Minibinder design against an Anaerolineae universal stress protein

Target sequence: MIKKILVSLDGSQLAEKALPYAQLLAQKFEAELVLVRVLHLSSDFAGGIPGIGIVREQVIRERVEAKSYLDRVLLQLRSMRLSAHAIIMDVHPTAEAIVDLAAEEAVDLIVISTHGRSGLSRWIYGSVASKVLQYAPCPVFLVRASESAKRFAV

Starting binder, 70 residues: MTEAAYNALKAAGFDPDPAGSAKKSNGDEVYLEILDEAEVDEDGIVFLPLVLDGFEFYFVPKLPEEEEEQ

Folding the sequences together gives this model.
């Protein structure tokens, strides 16, 4: 049974296009949504940098922005009577963090958005999406970010 | 629908129809309409175009990984 659905939200407009689709799935299957944000600034600062005040301040700002965004999304989901919680991660590589979290939370589906062309087998997706598709412990529902939601939002 | 796509949907807990429809068999009827034949990329990843309630998805089954935890 599908009881838990993971949505990866990286703060981009691309990732946000997956959210309406994940909401529909959670509604239809009466599943809980797990909203995941993996902070990308941590990967840019790999290695222990001494005197990390500037780097630390940027990471703190990124985390505050992520929390604020996720809190707004959670409030919206609650107003629709959907069960949801959010997880902010600072673990790398990003794809491994998502795959490991999906296994740890016993996630049944992962919903992600990516670039793609209609009717073609060539998918344009970054290294994170590629790794998630290869290693996910569960099926993935892909949302084509370019136009799919608009065609079905009637 | 290819046998691979059908088996993948069954493994994910759906109840696929060989005529190209699938639904989840959890006590509620959820209709997943299969739009077209599955696409397979160069890594063997399967992309099955589905529609649920007017929303188009690409269902990507878990890759068959020889369960090498041993």
């Amino acid at each position: 049974m599908i009881k838990k659905i993971l949505v990866s939200l990286d703060g981009s407009q691309l990732a946000e296009k997956a959210l309406p689709y994940a909401q529909l799935l959670a509604q239809k299957f009466e599943a809980e949504l797990v909203l995941v944000r993996v902070l990308h600034l941590s990967s840019d600062f790999a290695g222990g940098i001494p005197g990390i005040g500037i780097v630390r301040e940027q990471v703190i700002r990124e985390r505050v922005e992520a929390k604020s965004y996720l809190d707004r999304v959670l409030l919206q989901l609650r107003s629709m009577r959907l069960s949801a919680h959010a997880i902010i991660m600072d673990v790398h590589p990003t794809a491994e963090a998502i795959v490991d979290l999906a296994a740890e939370e016993a996630v049944d589906l992962i919903v992600i958005s990516t670039h793609g062309r209609s009717g073609l087998s060539r998918w344009i997706y970054g290294s994170v999406a590629s790794k998630v598709l290869q290693y996910a412990p569960c099926p993935v529902f892909l949302v084509r970010a370019s136009e799919s939601a608009k065609r079905f939002a009637v | 629908m290819t046998e691979a796509a059908y088996n993948a949907l069954k493994a994910a807990g759906f109840d696929p129809d060989p005529a190209g429809s699938a639904k989840k068999s959890n006590g509620d009827e959820v209709y997943l309409e299969i739009l077209d034949e599955a696409e397979v990329d160069e890594d063997g990843i399967v992309f099955l175009p589905l529609v649920l309630d007017g929303f188009e998805f690409y269902f990507v089954p878990k890759l068959p990984e020889e369960e090498e935890e041993q």

The target site combined a helical flank (Pro20 to Phe29), a strand (Val140 to Arg144) and nearby residues including Trp123, Leu133 and Pro139. Binder residues 58 and 60 paired with that strand through backbone hydrogen bonds. All structures and outcomes here were computed, not measured. Each round mutated the parent sequence, the best binder so far, and was compared with it.

Round 1. Asn26→Leu/Phe55→Trp/Lys62→Leu changed residues that rested, respectively, on target Met1, on Pro20, Tyr21 and Leu24, and on Pro137 and Cys138. Predicted binding was weaker, with no reliable placement of the binder. Tryptophan may have crowded the helix, though any of the mutations could have been responsible.

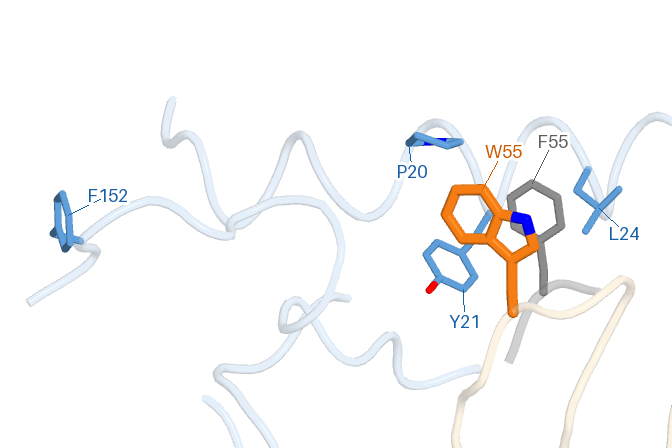
Phe55→Trp near target Pro20, Tyr21 and Leu24, with the old side chain gray, the new one orange and target residues blue. Only one of the repeated predictions is pictured each time, with dashes for its possible hydrogen bonds; the discussion ignores those that don't recur across predictions.

Round 2. In Asn26→Asp/Glu39→Tyr/Tyr58→Gln, Asn26 had touched target Met1, Glu39 had grazed the target's Gly119 to Ser121, and Tyr58 had contacted target Trp123 and hydrogen-bonded to Arg144. Predicted binding held level. Asp26 loosened from Met1, Tyr39 reached target Arg122, and Gln58 lay against Trp123 and Leu142. The backbone pairing survived, suggesting that it did not need a ring at 58.

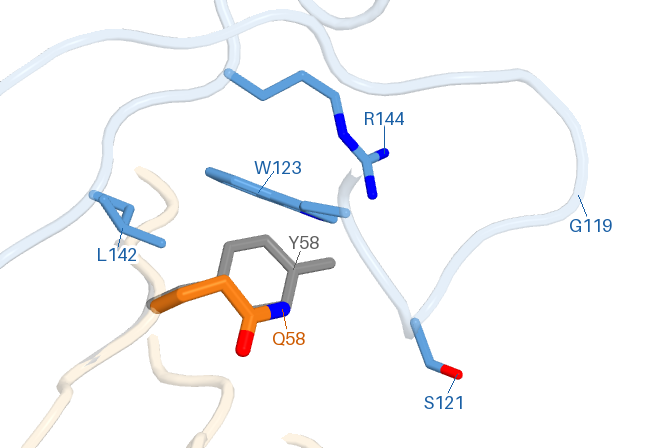
Tyr58→Gln beside target Trp123, Leu142 and Arg144.

Round 3. Asp43→Asn removed the charge from a loop residue that only brushed target Gln134. This made no appreciable difference to predicted binding. Asn43 remained just as peripheral, which probably explained the tolerance.

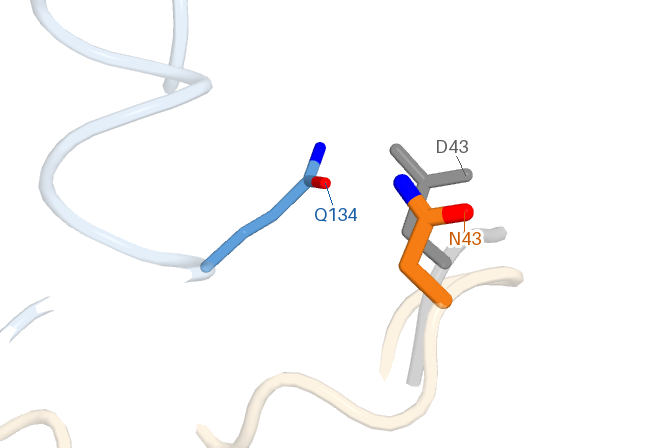
Asp43→Asn near target Gln134.

Round 4. Phe55→Ile replaced the ring lying across target Pro20, Tyr21 and Leu24. Predicted binding was about the same. Ile55 kept Tyr21 and Leu24 but lost Pro20, so a smaller hydrophobic side chain apparently sufficed.

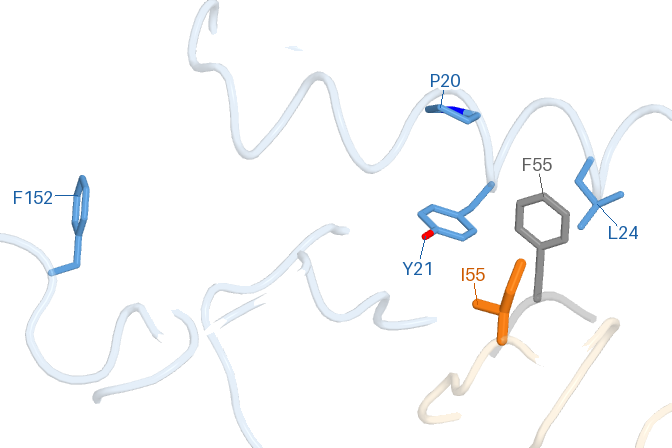
Phe55→Ile against target Pro20, Tyr21 and Leu24.

Round 5. Lys24→Arg/Phe55→Gln/Glu56→Tyr/Phe59→Tyr altered Phe55 on the target helix and Phe59 on target Pro139 and Phe141. Lys24 had no lasting partner, and Glu56 skimmed target Tyr21 and Arg144. The variant was predicted to bind more weakly and could not be placed with confidence. Polar groups at 55 and 59 may have suited these nonpolar surfaces poorly.

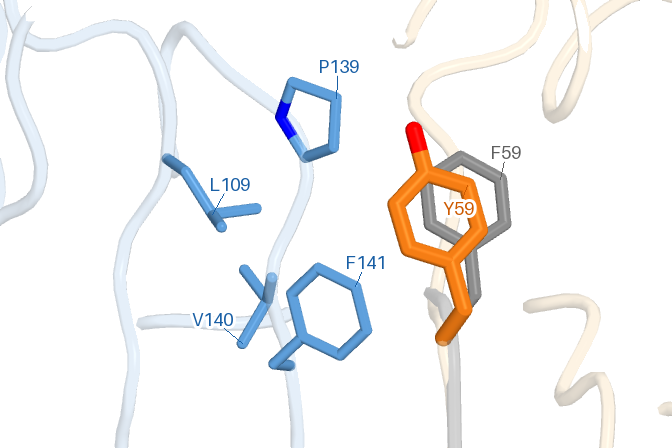
Phe59→Tyr near target Pro139 and Phe141.

Round 6. Phe57→Leu/Val60→Trp/Lys62→Ile changed the pairing strand. Phe57 had contacted target Tyr21, Leu25 and Phe141; Val60 had met Leu133, Val140 and Leu142; and Lys62 had met Pro137 and Cys138. Predicted binding was far weaker, and no dependable pose emerged. Shrinking 57 could have left a cavity, while tryptophan at 60 could have pushed the strands apart.

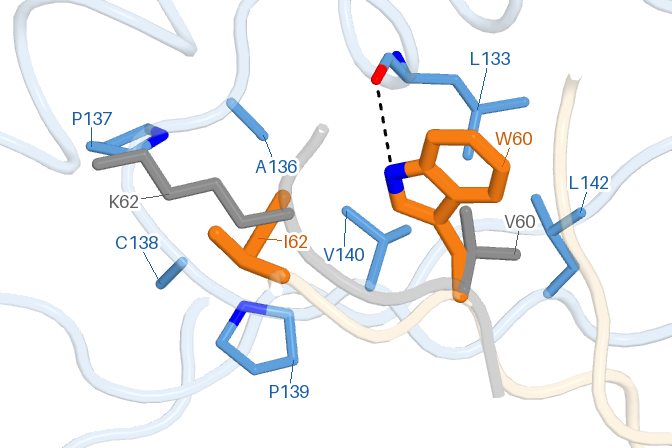
Val60→Trp/Lys62→Ile beside target Leu133, Pro137, Cys138 and Val140.

Round 7. Lys24→Leu/Leu52→Ile/Tyr58→Phe replaced an unengaged lysine, a leucine on target Leu24, and the tyrosine contacting target Trp123 and Arg144. Predicted binding was stronger, and this became the parent sequence. Binder Leu24 settled against target Lys28 and Phe29, Ile52 kept the leucine's contact, and Phe58 met Trp123 and Leu142. Binder Ala12 also reached target Pro139, and Asn26 hydrogen-bonded to the backbone of Lys28 and Phe29. Better coverage of the helix end plausibly contributed, though no mutation was tested alone.

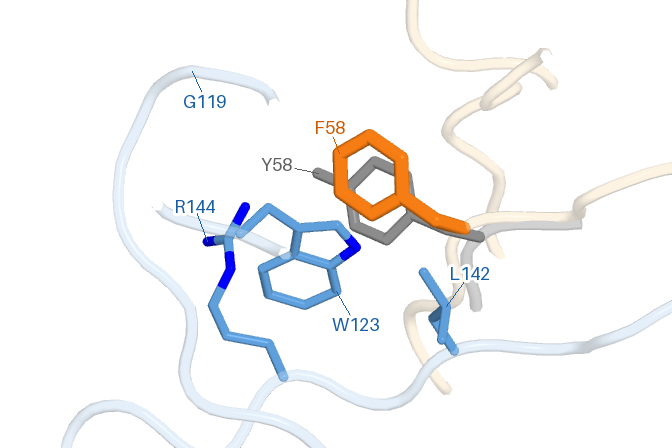
Tyr58→Phe among target Trp123, Leu142 and Arg144.

Round 8. Before Leu24→Tyr/Asp28→Trp/Val40→Leu/Asp43→Ser, binder Leu24 sat on target Lys28 and Phe29, Asp28 grazed Lys28, Val40 had no regular partner, and Asp43 hydrogen-bonded to target Gln134. The mutations left predicted binding much weaker and the pose uncertain. Large rings at 24 and 28 may not have fitted around the helix end.

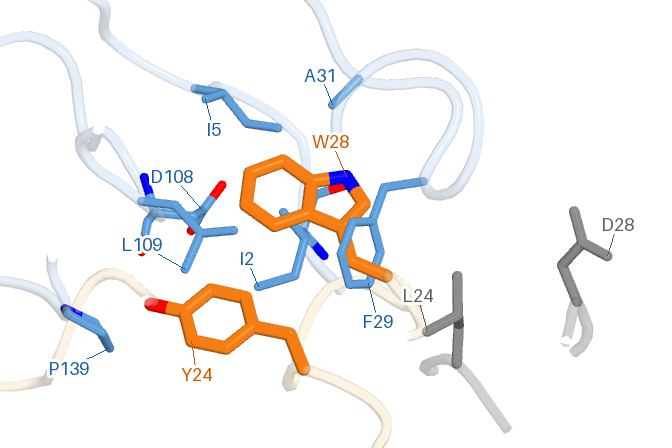
Asp28→Trp/Leu24→Tyr laid onto the parent sequence's pose, near target Ile2, Phe29 and Leu109.

Round 9. Ala4→Thr/Phe58→Leu/Phe59→Leu/Pro61→Thr involved an alanine without steady contacts, Phe58 on target Trp123 and Leu142, Phe59 on Pro139 and Phe141, and a proline just reaching Pro139. Stronger binding was predicted, and the variant was carried forward. Thr4 stayed unengaged and Leu58 kept the ring's partners. Leu59 retained Phe141, Thr61 took over Pro139, and binder Ala12 gained Phe141, although Ile45 and Phe47 eased off target Leu133. Smaller side chains and the removal of proline may have let the strand seat better.

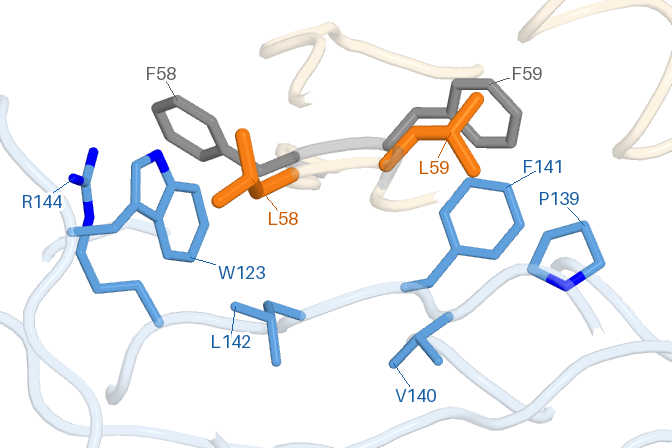
Phe58→Leu/Phe59→Leu along target Trp123, Phe141 and Leu142.

Round 10. Val30→Ile/Phe55→Val/Leu58→Tyr/Leu59→Phe changed Val30 on target Lys28, Phe55 on the helix, Leu58 on Trp123 and Leu142, and Leu59 on Phe141. Predicted binding became far weaker. The pose shifted: Ile30 added target Phe29, Val55 lost Pro20, Tyr58 kept the same partners, and Phe59 regained Pro139 while binder Ala12 lost both Pro139 and Phe141. The ring at 59 may have displaced Ala12, but the other mutations could also have moved the binder.

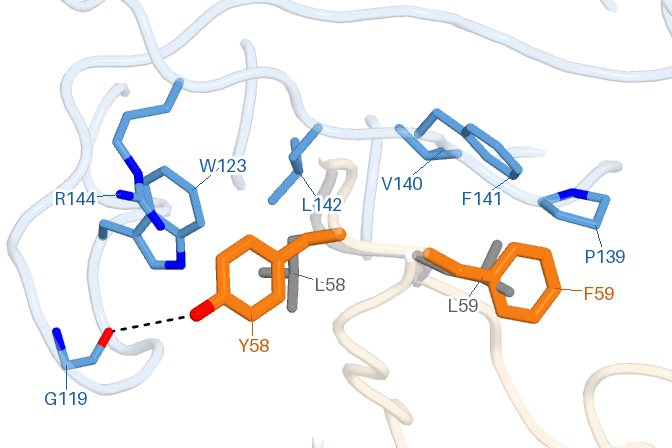
Leu58→Tyr/Leu59→Phe near target Trp123, Pro139, Phe141 and Leu142.

Round 11. In Asn26→Arg/Ile45→Arg/Phe47→Tyr/Ile52→Pro, Asn26 had hydrogen-bonded to the backbone of target Lys28, Ile45 and Phe47 had both skirted Leu133, and Ile52 had by now come to rest on Phe141. The prediction was for much weaker binding, with no trustworthy pose. Proline lacks a backbone NH and may have disrupted the binder's own sheet.

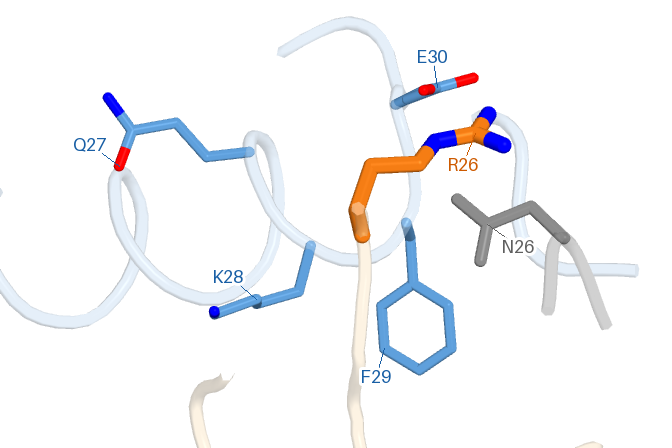
Asn26→Arg laid onto the parent sequence's pose, beside target Lys28, Phe29 and Glu30.

Round 12. Phe14→Leu changed a loop residue in contact with target Phe29. Predicted binding was stronger, making this the new parent sequence. Leu14 touched the same residue, so the contacts did not explain the gain; leucine may simply have fitted more comfortably.

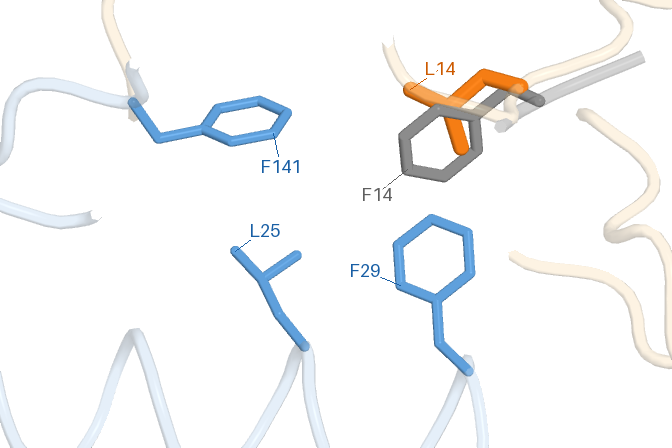
Phe14→Leu near target Leu25, Phe29 and Phe141.

Round 13. Ala12→Ile/Glu33→Met/Glu56→Lys replaced Ala12 on target Pro139 and Phe141, Glu33 at the fringe of Val154, and Glu56, which now lay on Trp123 and formed a salt bridge with Arg144. Binding was predicted to be weaker. Ile12 kept its partners and Met33 had none. Lys56 paired with target Glu147 but put a positive charge beside Arg144, a likely cost. Binder Asn26 also lost its hydrogen bond to target Lys28.

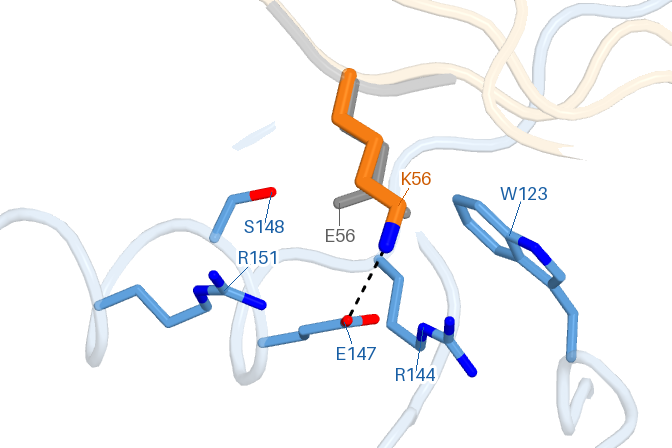
Glu56→Lys among target Trp123, Arg144 and Glu147.

Round 14. Ala19→Asp/Asp28→Lys/Leu58→Glu/Leu59→Phe altered an unengaged alanine, an aspartate grazing target Lys28, Leu58 on Trp123 and Leu142, and Leu59 on Phe141. Weaker predicted binding followed. Binder Lys28 gained a salt bridge to target Glu30, Phe59 added Pro139, and Glu58 kept the leucine's contacts, but Glu56 lost Trp123 and Arg144. That loss, or a charge against nonpolar Leu142, may have outweighed the gains.

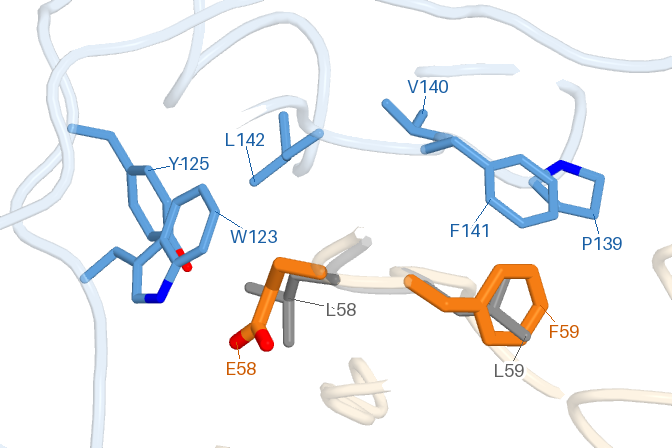
Leu58→Glu/Leu59→Phe beside target Trp123, Pro139, Phe141 and Leu142.

Round 15. Lys62→Arg swapped a residue that no longer had a consistent target contact. Predicted binding was essentially unchanged. Arg62 hydrogen-bonded to the backbone of target Gln134, but such a bond at the rim probably gained little over one to water.

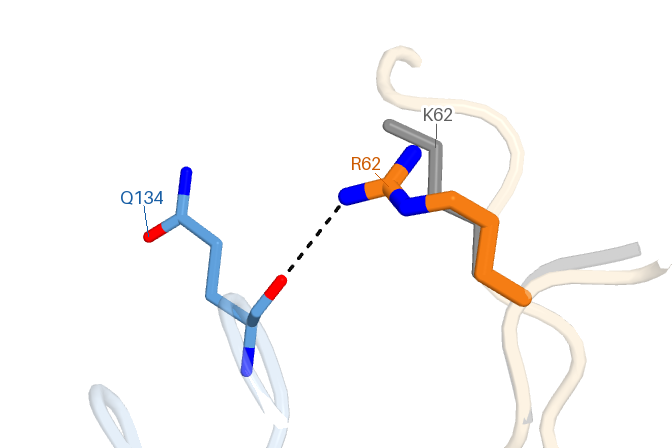
Lys62→Arg near target Gln134.

Round 16. Glu29→Asp/Glu33→Ile/Ile52→Leu changed glutamates lightly touching target Lys28 and Val154, respectively, and the isoleucine on Phe141. Predicted binding was weaker. Asp29 and Ile33 made no lasting contacts, Leu52 only grazed target Leu24, Leu25 and Phe141, and binder Val30 left Lys28. Isoleucine's branched shape may have better suited both its strand and Phe141.

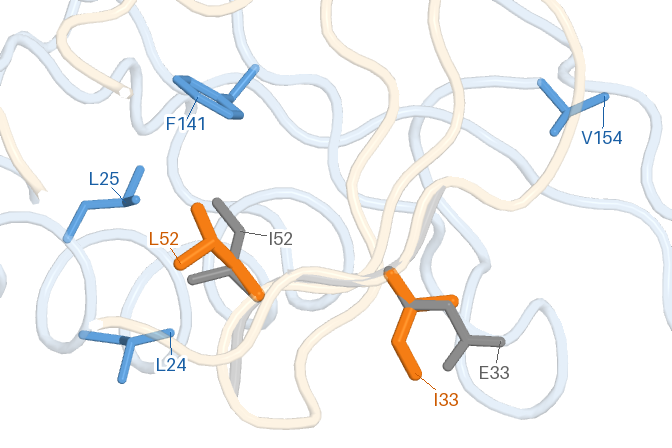
Ile52→Leu/Glu33→Ile with target Leu24, Leu25, Phe141 and Val154.

The best design came from round 12 and carried Ala4→Thr/Phe14→Leu/Lys24→Leu/Leu52→Ile/Tyr58→Leu/Phe59→Leu/Pro61→Thr. Its interface was confidently modelled, and its predicted binding was far stronger than the starting binder's.

Final sequence: MTETAYNALKAAGLDPDPAGSAKLSNGDEVYLEILDEAEVDEDGIVFLPLVIDGFEFLLVTKLPEEEEEQ

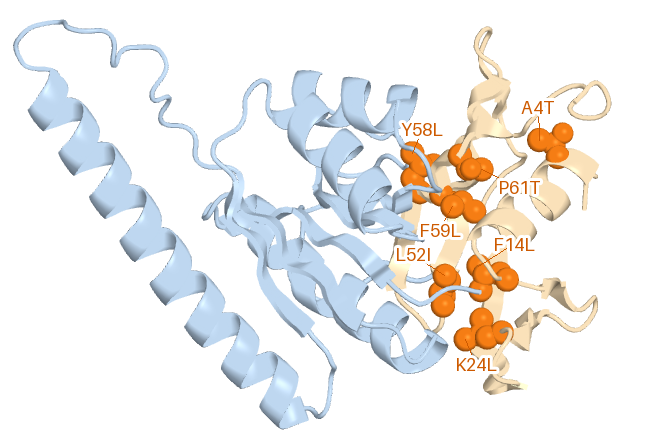
The final complex, with the target pale blue, the binder pale orange and side chains differing from the start as orange spheres.

The predictions favored a binder strand paired through positions 58 and 60 with target Leu142 and Val140, flanked by mostly medium-sized hydrophobic side chains. Binder Ala12, Ile52, Phe57 and Leu59 gathered around target Phe141, while Leu58 met Trp123, Val60 met Leu133 and Thr61 met Pro139. On the target helix, phenylalanine or isoleucine served at binder position 55, and leucines at 14 and 24 covered Phe29. The favored polar partners were Glu56 for target Arg144, Asp53 for Lys28, and Asn26 for the Lys28 backbone.

The predictions disfavored variants with bulky rings at binder positions 24, 28 or 60, a return to phenylalanine at 59, tryptophan or glutamine at 55, lysine at 56, glutamate at 58, or proline at 52. Those cautions were inferred from combined mutations. Only Phe14→Leu strengthened predicted binding when tested alone.